User: What is the target, and where does the binder sit on it?

Model: The target is a bacterial NUDIX domain-containing protein. Its site combines a largely hydrophobic helix face with neighboring strands and loops. All structures and binding effects here come from computation, not measurement.

User: The target sequence is: MGIRISEPDFHSGIWLERLPELLALPRKTANEPNGACVVADYICSLLACEKEIIEVVDSDGHVVGGAPRECVHNNNQLLHRVVHVLIFDGANRLLLQKRSQSKTVAPGRWDTSVGGHVDCGEAIEKAMLREMTEELGIHPEPPRYAYQYIHSNNVESELVFTYVCFYDGPIHFNPDEIDAVKFWTLAEIEAAIGQGALSDNFEEEFQRYRTWAAGAVEEMEL

The starting minibinder is: MDLKDLTKKEIVEFLEALIEKIKGYGEPGEKLLEAFKKLVDAYDEDKVNSDYINSFYFTVQFIIKR

Modelled complex:
């Protein structure tokens, strides 16, 4: 039995009356929230603190709970999902975005074409398309899933889902977040690694892309 | 990221460690304690669905314990 409680019902606290029924359900396998983020949001509302909630996931990307964004970004034991999109043109050049000088992390450095968090209750593919619209103002054919990996440092852990697509149409990037966009040749990217022009996150992404792409070519040649 | 499901014992111990700090929030704290009691009463550690308990644990631990 799959009982769905509306978001307004969760925010009102009425979900508490149905806890025995909700906790009896099997753990979800379809990445649909069943109220995990609403519980975290309810607690934050009661205690008048942190307003944004992030889904916490296991290494397979299944939701196991929700927590305040600041909690997730200050605890590398809590894994959260992000989407990255690698956008290529017809000349096999990779679109990079130059981070705004106003950003606190890697200001002015060239970064992955598109990247962002998965919102609570949001399917990964929806998050991917939303971020493409919000950051670049584009609506291409749905990108193809390529690979995923865990990116961890001393403060947080991300489960990155990377997609690939072709697009060479008009780009209307968000100037609040992005200073410029440019299609780079793969050779230009190689030459720029370690030289301070690229964000550390993108350098890691590019190495994973190279490995993935090399494996795909070998499969085709066999 | 090997997040294990909490046992009822672990959940109760977590509450007991924080009960006075939670009460310090006044009426919001009393509502939180009531919600927590309902979670504990309804939780069956033989089942797989622990998302609500995990959310409670992550969020309370962060906000209340720092």
């Amino acid at each position: 039995m799959g009982i769905r409680i509306s978001e307004p019902d969760f925010h009102s606290g009425i979900w508490l009356e149905r806890l025995p029924e909700l906790l009896a359900l099997p753990r979800k396998t379809a990445n649909e929230p069943n109220g995990a983020c609403v519980v975290a949001d309810y607690i934050c509302s009661l205690l008048a603190c942190e307003k944004e909630i992030i889904e916490v996931v296991d290494s397979d990307g299944h939701v196991v709970g929700g927590a305040p964004r600041e909690c997730v970004h200050n605890n590398n034991q809590l894994l959260h999902r992000v989407v990255h999109v690698l956008i290529f043109d017809g000349a096999n050049r990779l679109l990079l975005q130059k981070r705004s000088q106003s950003k606190t992390v890697a200001p002015g450095r060239w970064d992955t074409s598109v990247g962002g968090h998965v919102d609570c209750g949001e399917a990964i593919e929806k998050a991917m398309l939303r971020e493409m619209t919000e950051e670049l103002g584009i609506h291409p054919e749905p990108p193809r899933y390529a690979y995923q990996y865990i990116h961890s440092n001393n403060v947080e852990s991300e489960l990155v889902f990377t997609y690939v697509c072709f697009y060479d149409g008009p780009i209307h990037f968000n100037p609040d977040e992005i200073d410029a966009v440019k299609f780079w040749t793969l050779a230009e990217i190689e030459a720029a690694i370690g030289q301070g022009a690229l964000s550390d996150n993108f350098e890691e992404e590019f190495q994973r892309y190279r490995t993935w792409a090399a494996g795909a070519v070998e499969e085709m040649e066999l | 990221m090997d997040l294990k499901d909490l046992t009822k014992k672990e959940i109760v111990e977590f509450l007991e460690a924080l009960i006075e700090k939670i009460k310090g929030y006044g009426e919001p704290g009393e509502k939180l304690l009531e919600a927590f009691k309902k979670l504990v009463d309804a939780y069956d550690e033989d089942k797989v669905n622990s998302d609500y308990i995990n959310s409670f644990y992550f969020t309370v631990q962060f906000i209340i314990k720092r």

Does the variant with N54→L, F56→M, T59→L and I63→F gain or lose affinity against this start?

Model: It is predicted to lose a great deal, and no reliable pose emerges. All four changes lie in the binder's third helix. N54 hydrogen-bonds to the target's V64 backbone, which a leucine side chain cannot do, while F56, T59 and I63 cover the target helix around I43 and L47. A lost bond and crowding may both contribute.

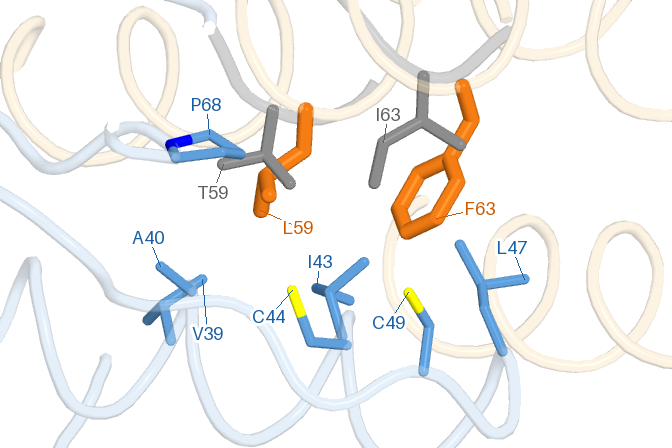
Binder changes T59→L and I63→F near target A40, I43, L47 and P68, with old side chains gray, new ones orange and target residues blue. Dashes in these pictures mark polar contacts in a single prediction; a bond that most other predictions lack is treated as absent in the text.

User: After A35→L and F58→L, does the binder attach better?

Model: Yes, it is predicted to attach better, and this becomes the current lead. In the second helix, A35 only grazes the target, whereas leucine reaches target Y42 and I43, plausibly filling hydrophobic space. In the third, L58 keeps target A67 and L78 but gives up V56. The pose shifts, and neither change can take sole credit.

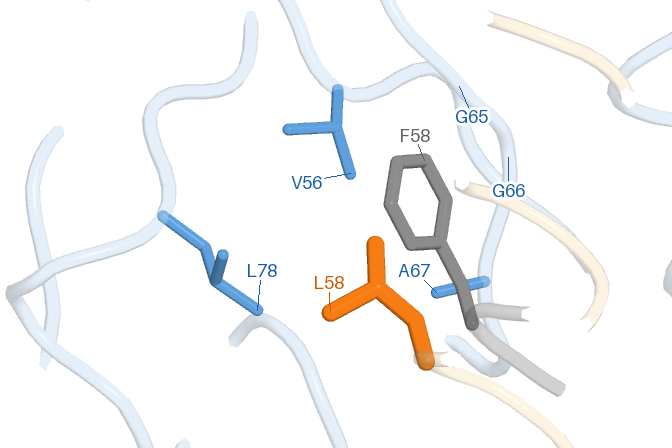
Binder F58→L beside target V56, A67 and L78.

User: Are P28→G, E45→N, V48→L and D51→E tolerated without loss of affinity?

Model: No, predicted affinity falls sharply, and the binder's placement is uncertain. In the current lead, P28 rests on target L46, loop residue V48 touches target L23, and D51 meets target A36 and V64; E45 has no lasting contact. Glycine may loosen the second helix, and the longer side chains may fit poorly.

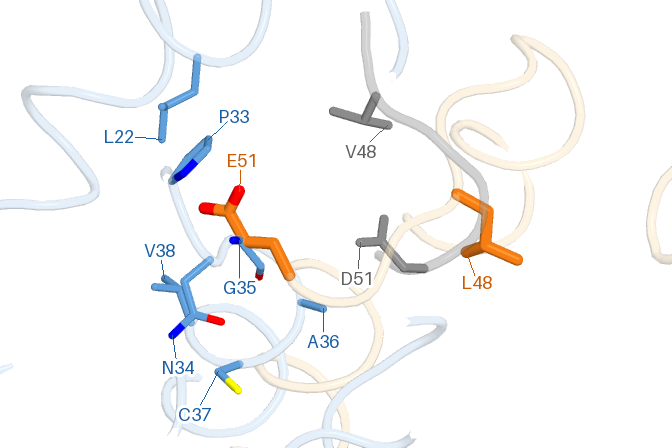
Binder D51→E and V48→L, laid onto the earlier pose, near target L22, G35 and A36.

User: Do L32→I and F62→W gain or lose affinity?

Model: They gain it in the prediction, giving a new current lead. Binder position 32 still touches target I43 and L47, and position 62, late in the third helix, still touches target P68, E70 and C71. The pose shifts, and binder I63 loses target C44 and C49. Tryptophan's broader ring may cover its patch better, though the contacts alone don't explain the gain.

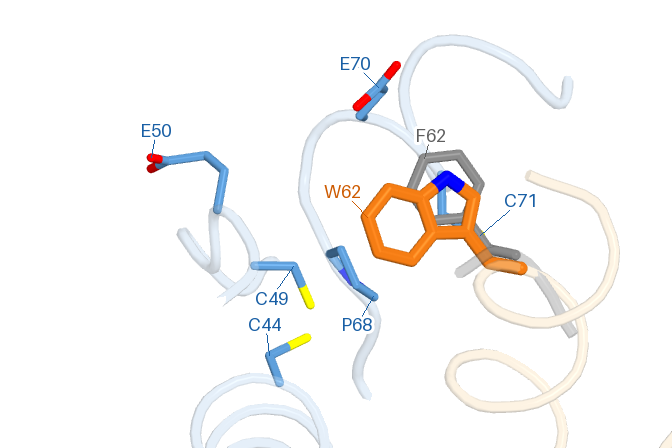
Binder F62→W near target P68, E70 and C71, with the old binder laid onto the new pose.

User: With I63→R and R66→Y, does it attach better?

Model: No, it is expected to attach far less well. R63 still meets target L47, but brings a charge to a hydrophobic contact, a likely cost. At the binder's tail, R66 only brushes target C49, and tyrosine finds no steady partner.

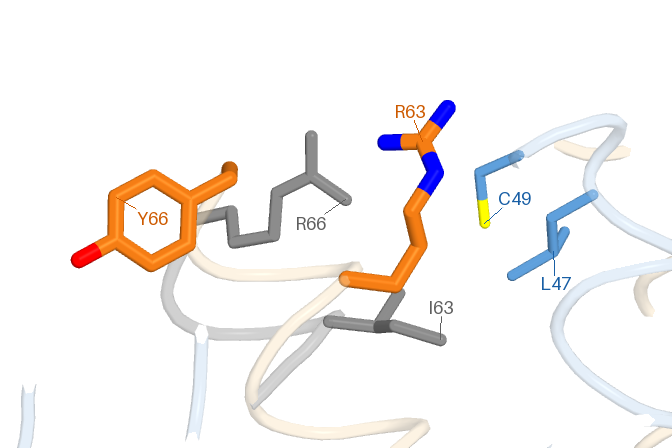
Binder I63→R and R66→Y near target L47 and C49, with the old binder laid onto the new pose.

User: Are I19→W, Y43→L, S50→W and V60→F tolerated?

Model: No, the predicted loss is large, with no dependable pose. Of these binder residues, only V60 steadily touches the target, at I43. Phenylalanine may crowd that contact, or the two bulky tryptophans may disturb the binder's own fold.

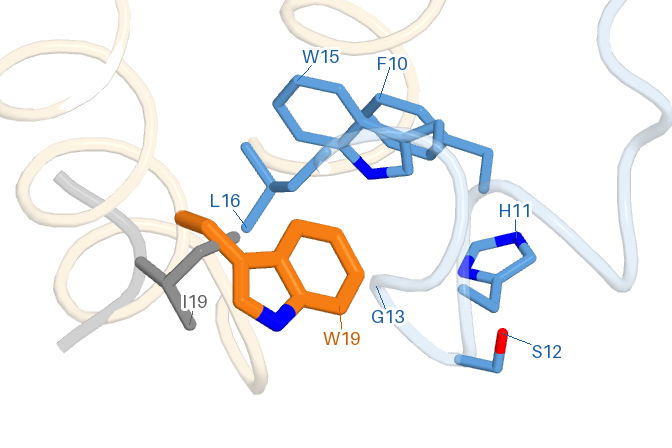
Binder I19→W with target F10, W15 and L16.

User: Do L3→E and F56→I gain or lose affinity?

Model: They lose predicted affinity. The binder's N-terminal L3 touches target L23, and glutamate drops that hydrophobic contact. I56 keeps target I43 and adds V39, but as the pose moves, binder L35 loses target I43 and binder T59 loses target A40. Those losses may outweigh the additions, which include binder I63 regaining target C49.

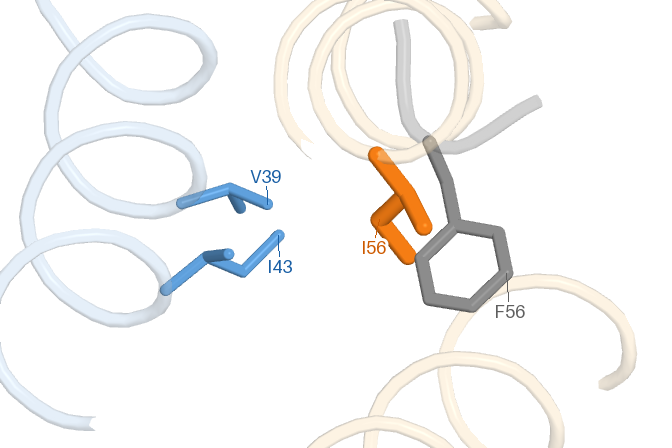
Binder F56→I beside target V39 and I43, with the old binder laid onto the new pose.

User: After D5→E, I22→M, A42→L and D51→S, does it attach better?

Model: Yes, the modelled attachment improves, and this is now the current lead. Only position 51 steadily touches the target: serine keeps target V64, lets go of A36 and removes a charge beside hydrophobic groups. In the shifted pose, binder M1 gains target L79 and S157, although binder V60 leaves target I43 and binder D2 approaches the like-charged target D58. The other three changes could act through the binder's fold, so the credit is unresolved.

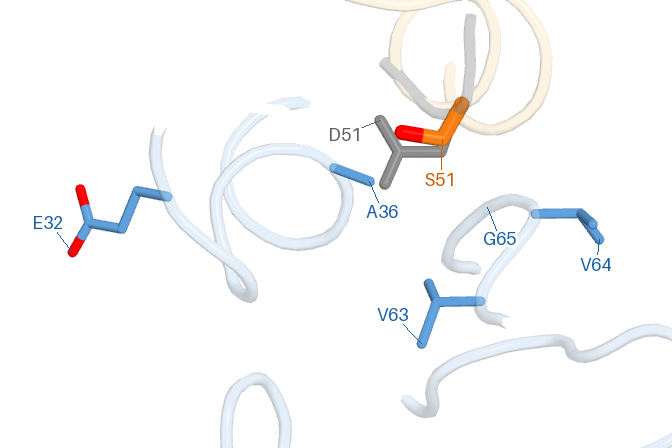
Binder D51→S near target A36, V64 and G65.

User: Are D2→E, L3→R, I19→T and V40→H tolerated?

Model: No, affinity is predicted to drop. E2 escapes target D58, but R3 forfeits leucine's contact with target V64. Binder M1 also loses target Q77 and S157, and binder I32 loses target I43. Positions 19 and 40 have no steady target contact, though polar replacements might weaken the binder's core.

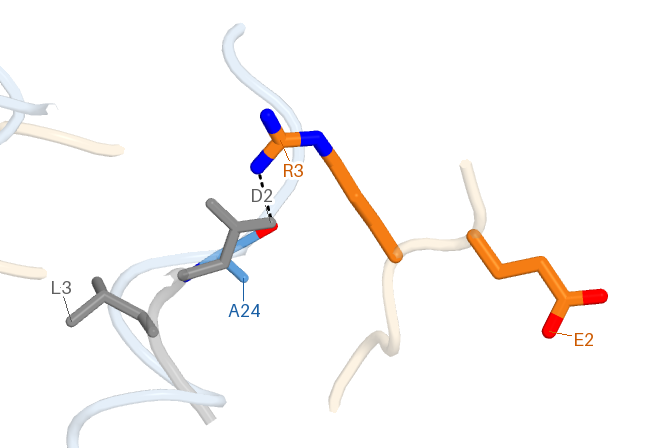
Binder L3→R and D2→E with target A24, the old binder laid onto the new pose.

User: Do L3→F, L15→F, L18→F and W62→Y gain or lose affinity?

Model: They lose it, as computed. In the current lead, W62 spans target C49, E50, P68, E70 and C71. Tyrosine adds a hydrogen bond to E70 but misses C49 and E50, suggesting that coverage matters more. Binder F3 trades target V64 for L78, while positions 15 and 18 stay off the interface.

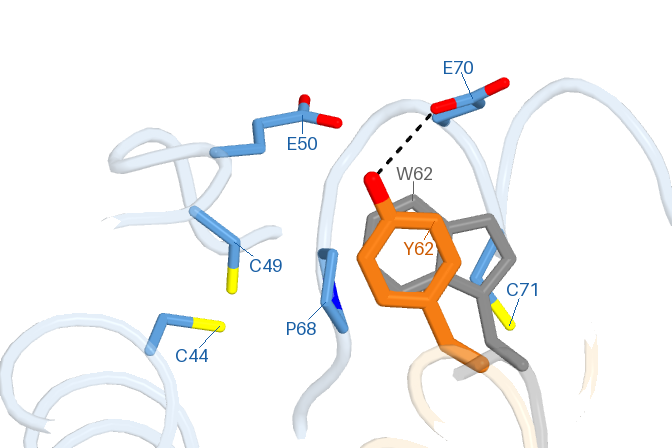
Binder W62→Y among target C49, E50, P68, E70 and C71.

User: With P28→A and V48→I, does it attach better?

Model: No, it is predicted to attach less well. Alanine keeps proline's contact with target L46, and binder position 48 has no steady partner before or after. The contacts don't explain the decline; proline's rigidity may help shape the start of the second helix.

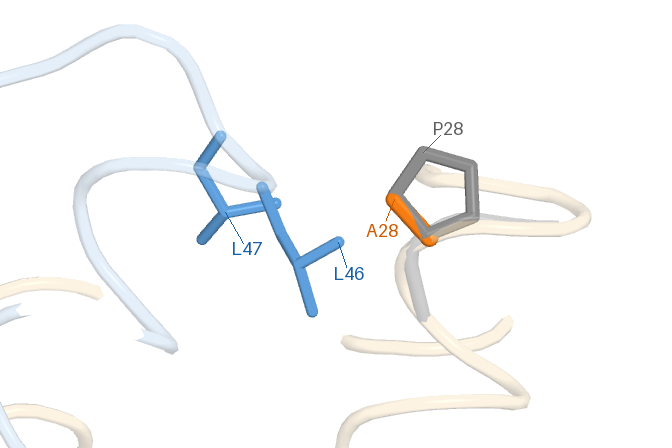
Binder P28→A beside target L46 and L47, with the old binder laid onto the new pose.

User: Are L33→F and F56→W tolerated?

Model: No, expected affinity falls steeply, and no trustworthy pose is found. Binder F56 lies against target V39 and I43, where tryptophan may be too large. L33 has no steady target contact, but enlarging it could strain the binder's own packing.

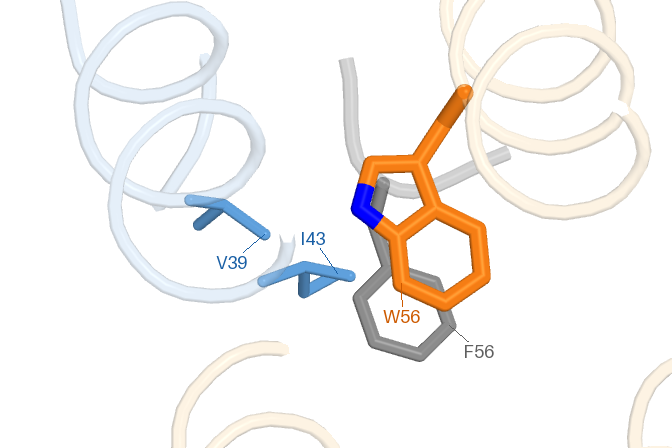
Binder F56→W beside target V39 and I43.

User: Do K4→L, I11→S, K37→E and W62→F gain or lose affinity?

Model: The prediction is a loss. Like tyrosine, F62 keeps target P68, E70 and C71 but misses C49 and E50. In the shifted pose, binder L4 grazes target L23, binder S11 meets target P20, and binder position 37 moves from target I5 to W15. These contacts apparently fail to compensate, and binder F56 also loses target V39.

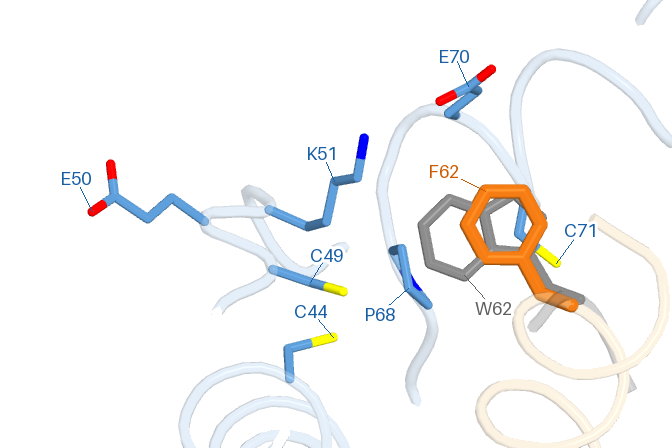
Binder W62→F among target C49, E50, P68, E70 and C71.

User: After L3→I, K31→G, D46→W and W62→L, does it attach better?

Model: No, predicted attachment is much weaker, with no convincing pose. Leucine lacks W62's broad ring, and glycine removes the side chain that binder K31 lays on target L46. Binder L3's contact with target V64 may also suffer, while loop residue D46 has no steady contact to lose.

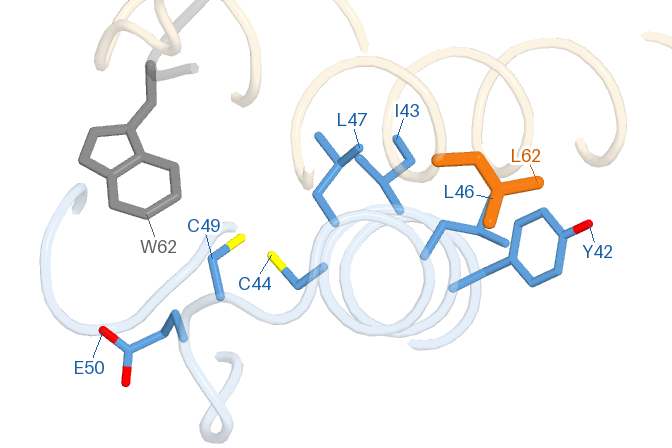
Binder W62→L, laid onto the earlier pose, near target C44, L47, C49 and E50.

User: Are K31→M and E34→Q tolerated?

Model: No, the computed loss is large. M31 still touches target L46, and binder position 34 goes from skimming target F10 to skimming I5. The pose shifts: binder K37 and V40 meet target W15, while binder M1 and L3 lose target S157 and V64. Both changes remove a charge from the second helix, but the contacts hardly explain so large a fall.

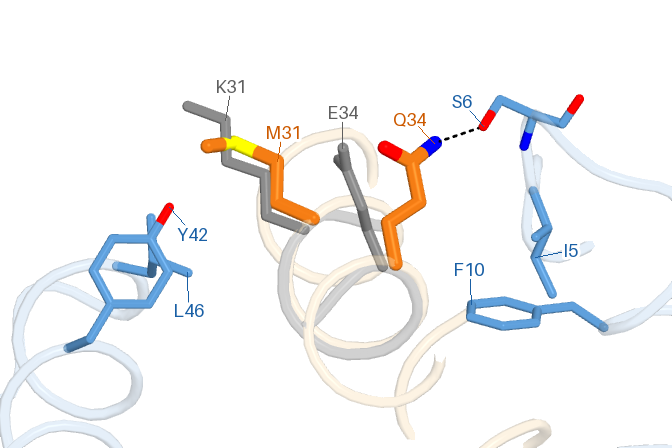
Binder K31→M and E34→Q near target I5, F10 and L46.

User: Do L6→Q and L15→E gain or lose affinity?

Model: They are predicted to lose it. Neither position steadily touches the target, before or after. Binder W62 adds target K51, but binder M1 and L3 again lose target S157 and V64. The two leucines may hold the binder's N-terminal region in place, a role polar residues would fill poorly.

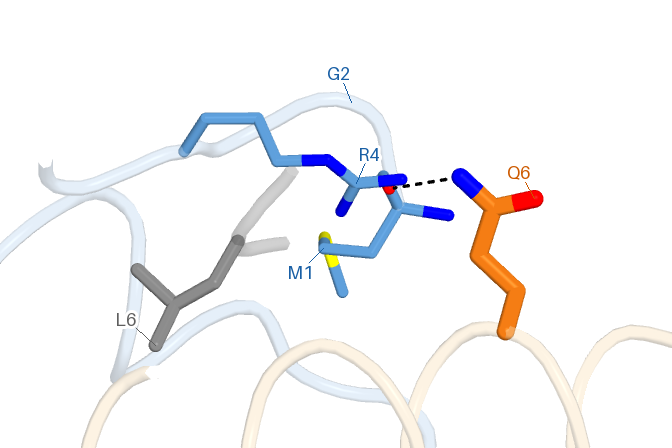
Binder L6→Q with target M1, G2 and R4, the old binder laid onto the new pose.

User: Which design is best overall?

Model: The current lead, carrying A35→L, F58→L, L32→I, F62→W, D5→E, I22→M, A42→L and D51→S, has far better predicted binding than the start and a confidently modelled interface.

Its sequence is: MDLKELTKKEIVEFLEALIEKMKGYGEPGEKILELFKKLVDLYDEDKVNSSYINSFYLTVQWIIKR

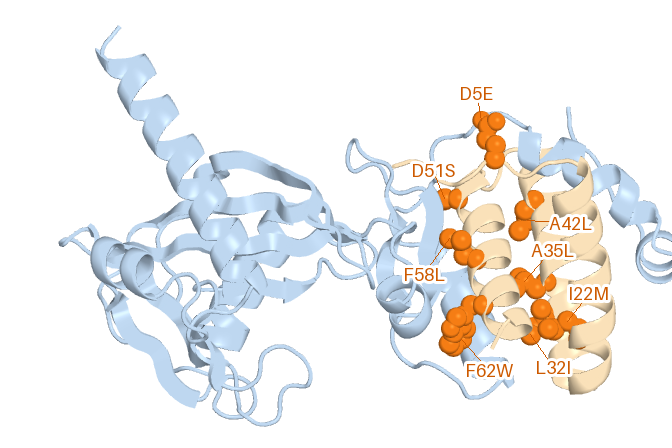
The whole final complex, with the target pale blue, the binder pale orange and side chains that differ from the start as orange spheres.

User: What does this target want from a binder?

Model: The predictions favor hydrophobic coverage of target V39, Y42, I43, L46 and L47, supplied by binder Y25, P28, I32, L35, Y52, F56 and I63, together with K31. They favor tryptophan at binder position 62, reaching from target C49 to C71, and leucine at 58, against target A67 and L78.

The binder's third helix also carries small or polar residues: S51 beside target V64, N54 and S55 hydrogen-bonding to the target backbone, and T59 against target A40, I43 and P68. At the N-terminus, binder M1 and L3 add hydrophobic contacts with target L79 and V64.

The predictions lean against charges at binder positions 3 and 63, smaller residues at 62, replacing P28, K31 or F56, and making the binder's L6, L15 or I19 polar. Because every variant combines changes, each preference is an inference.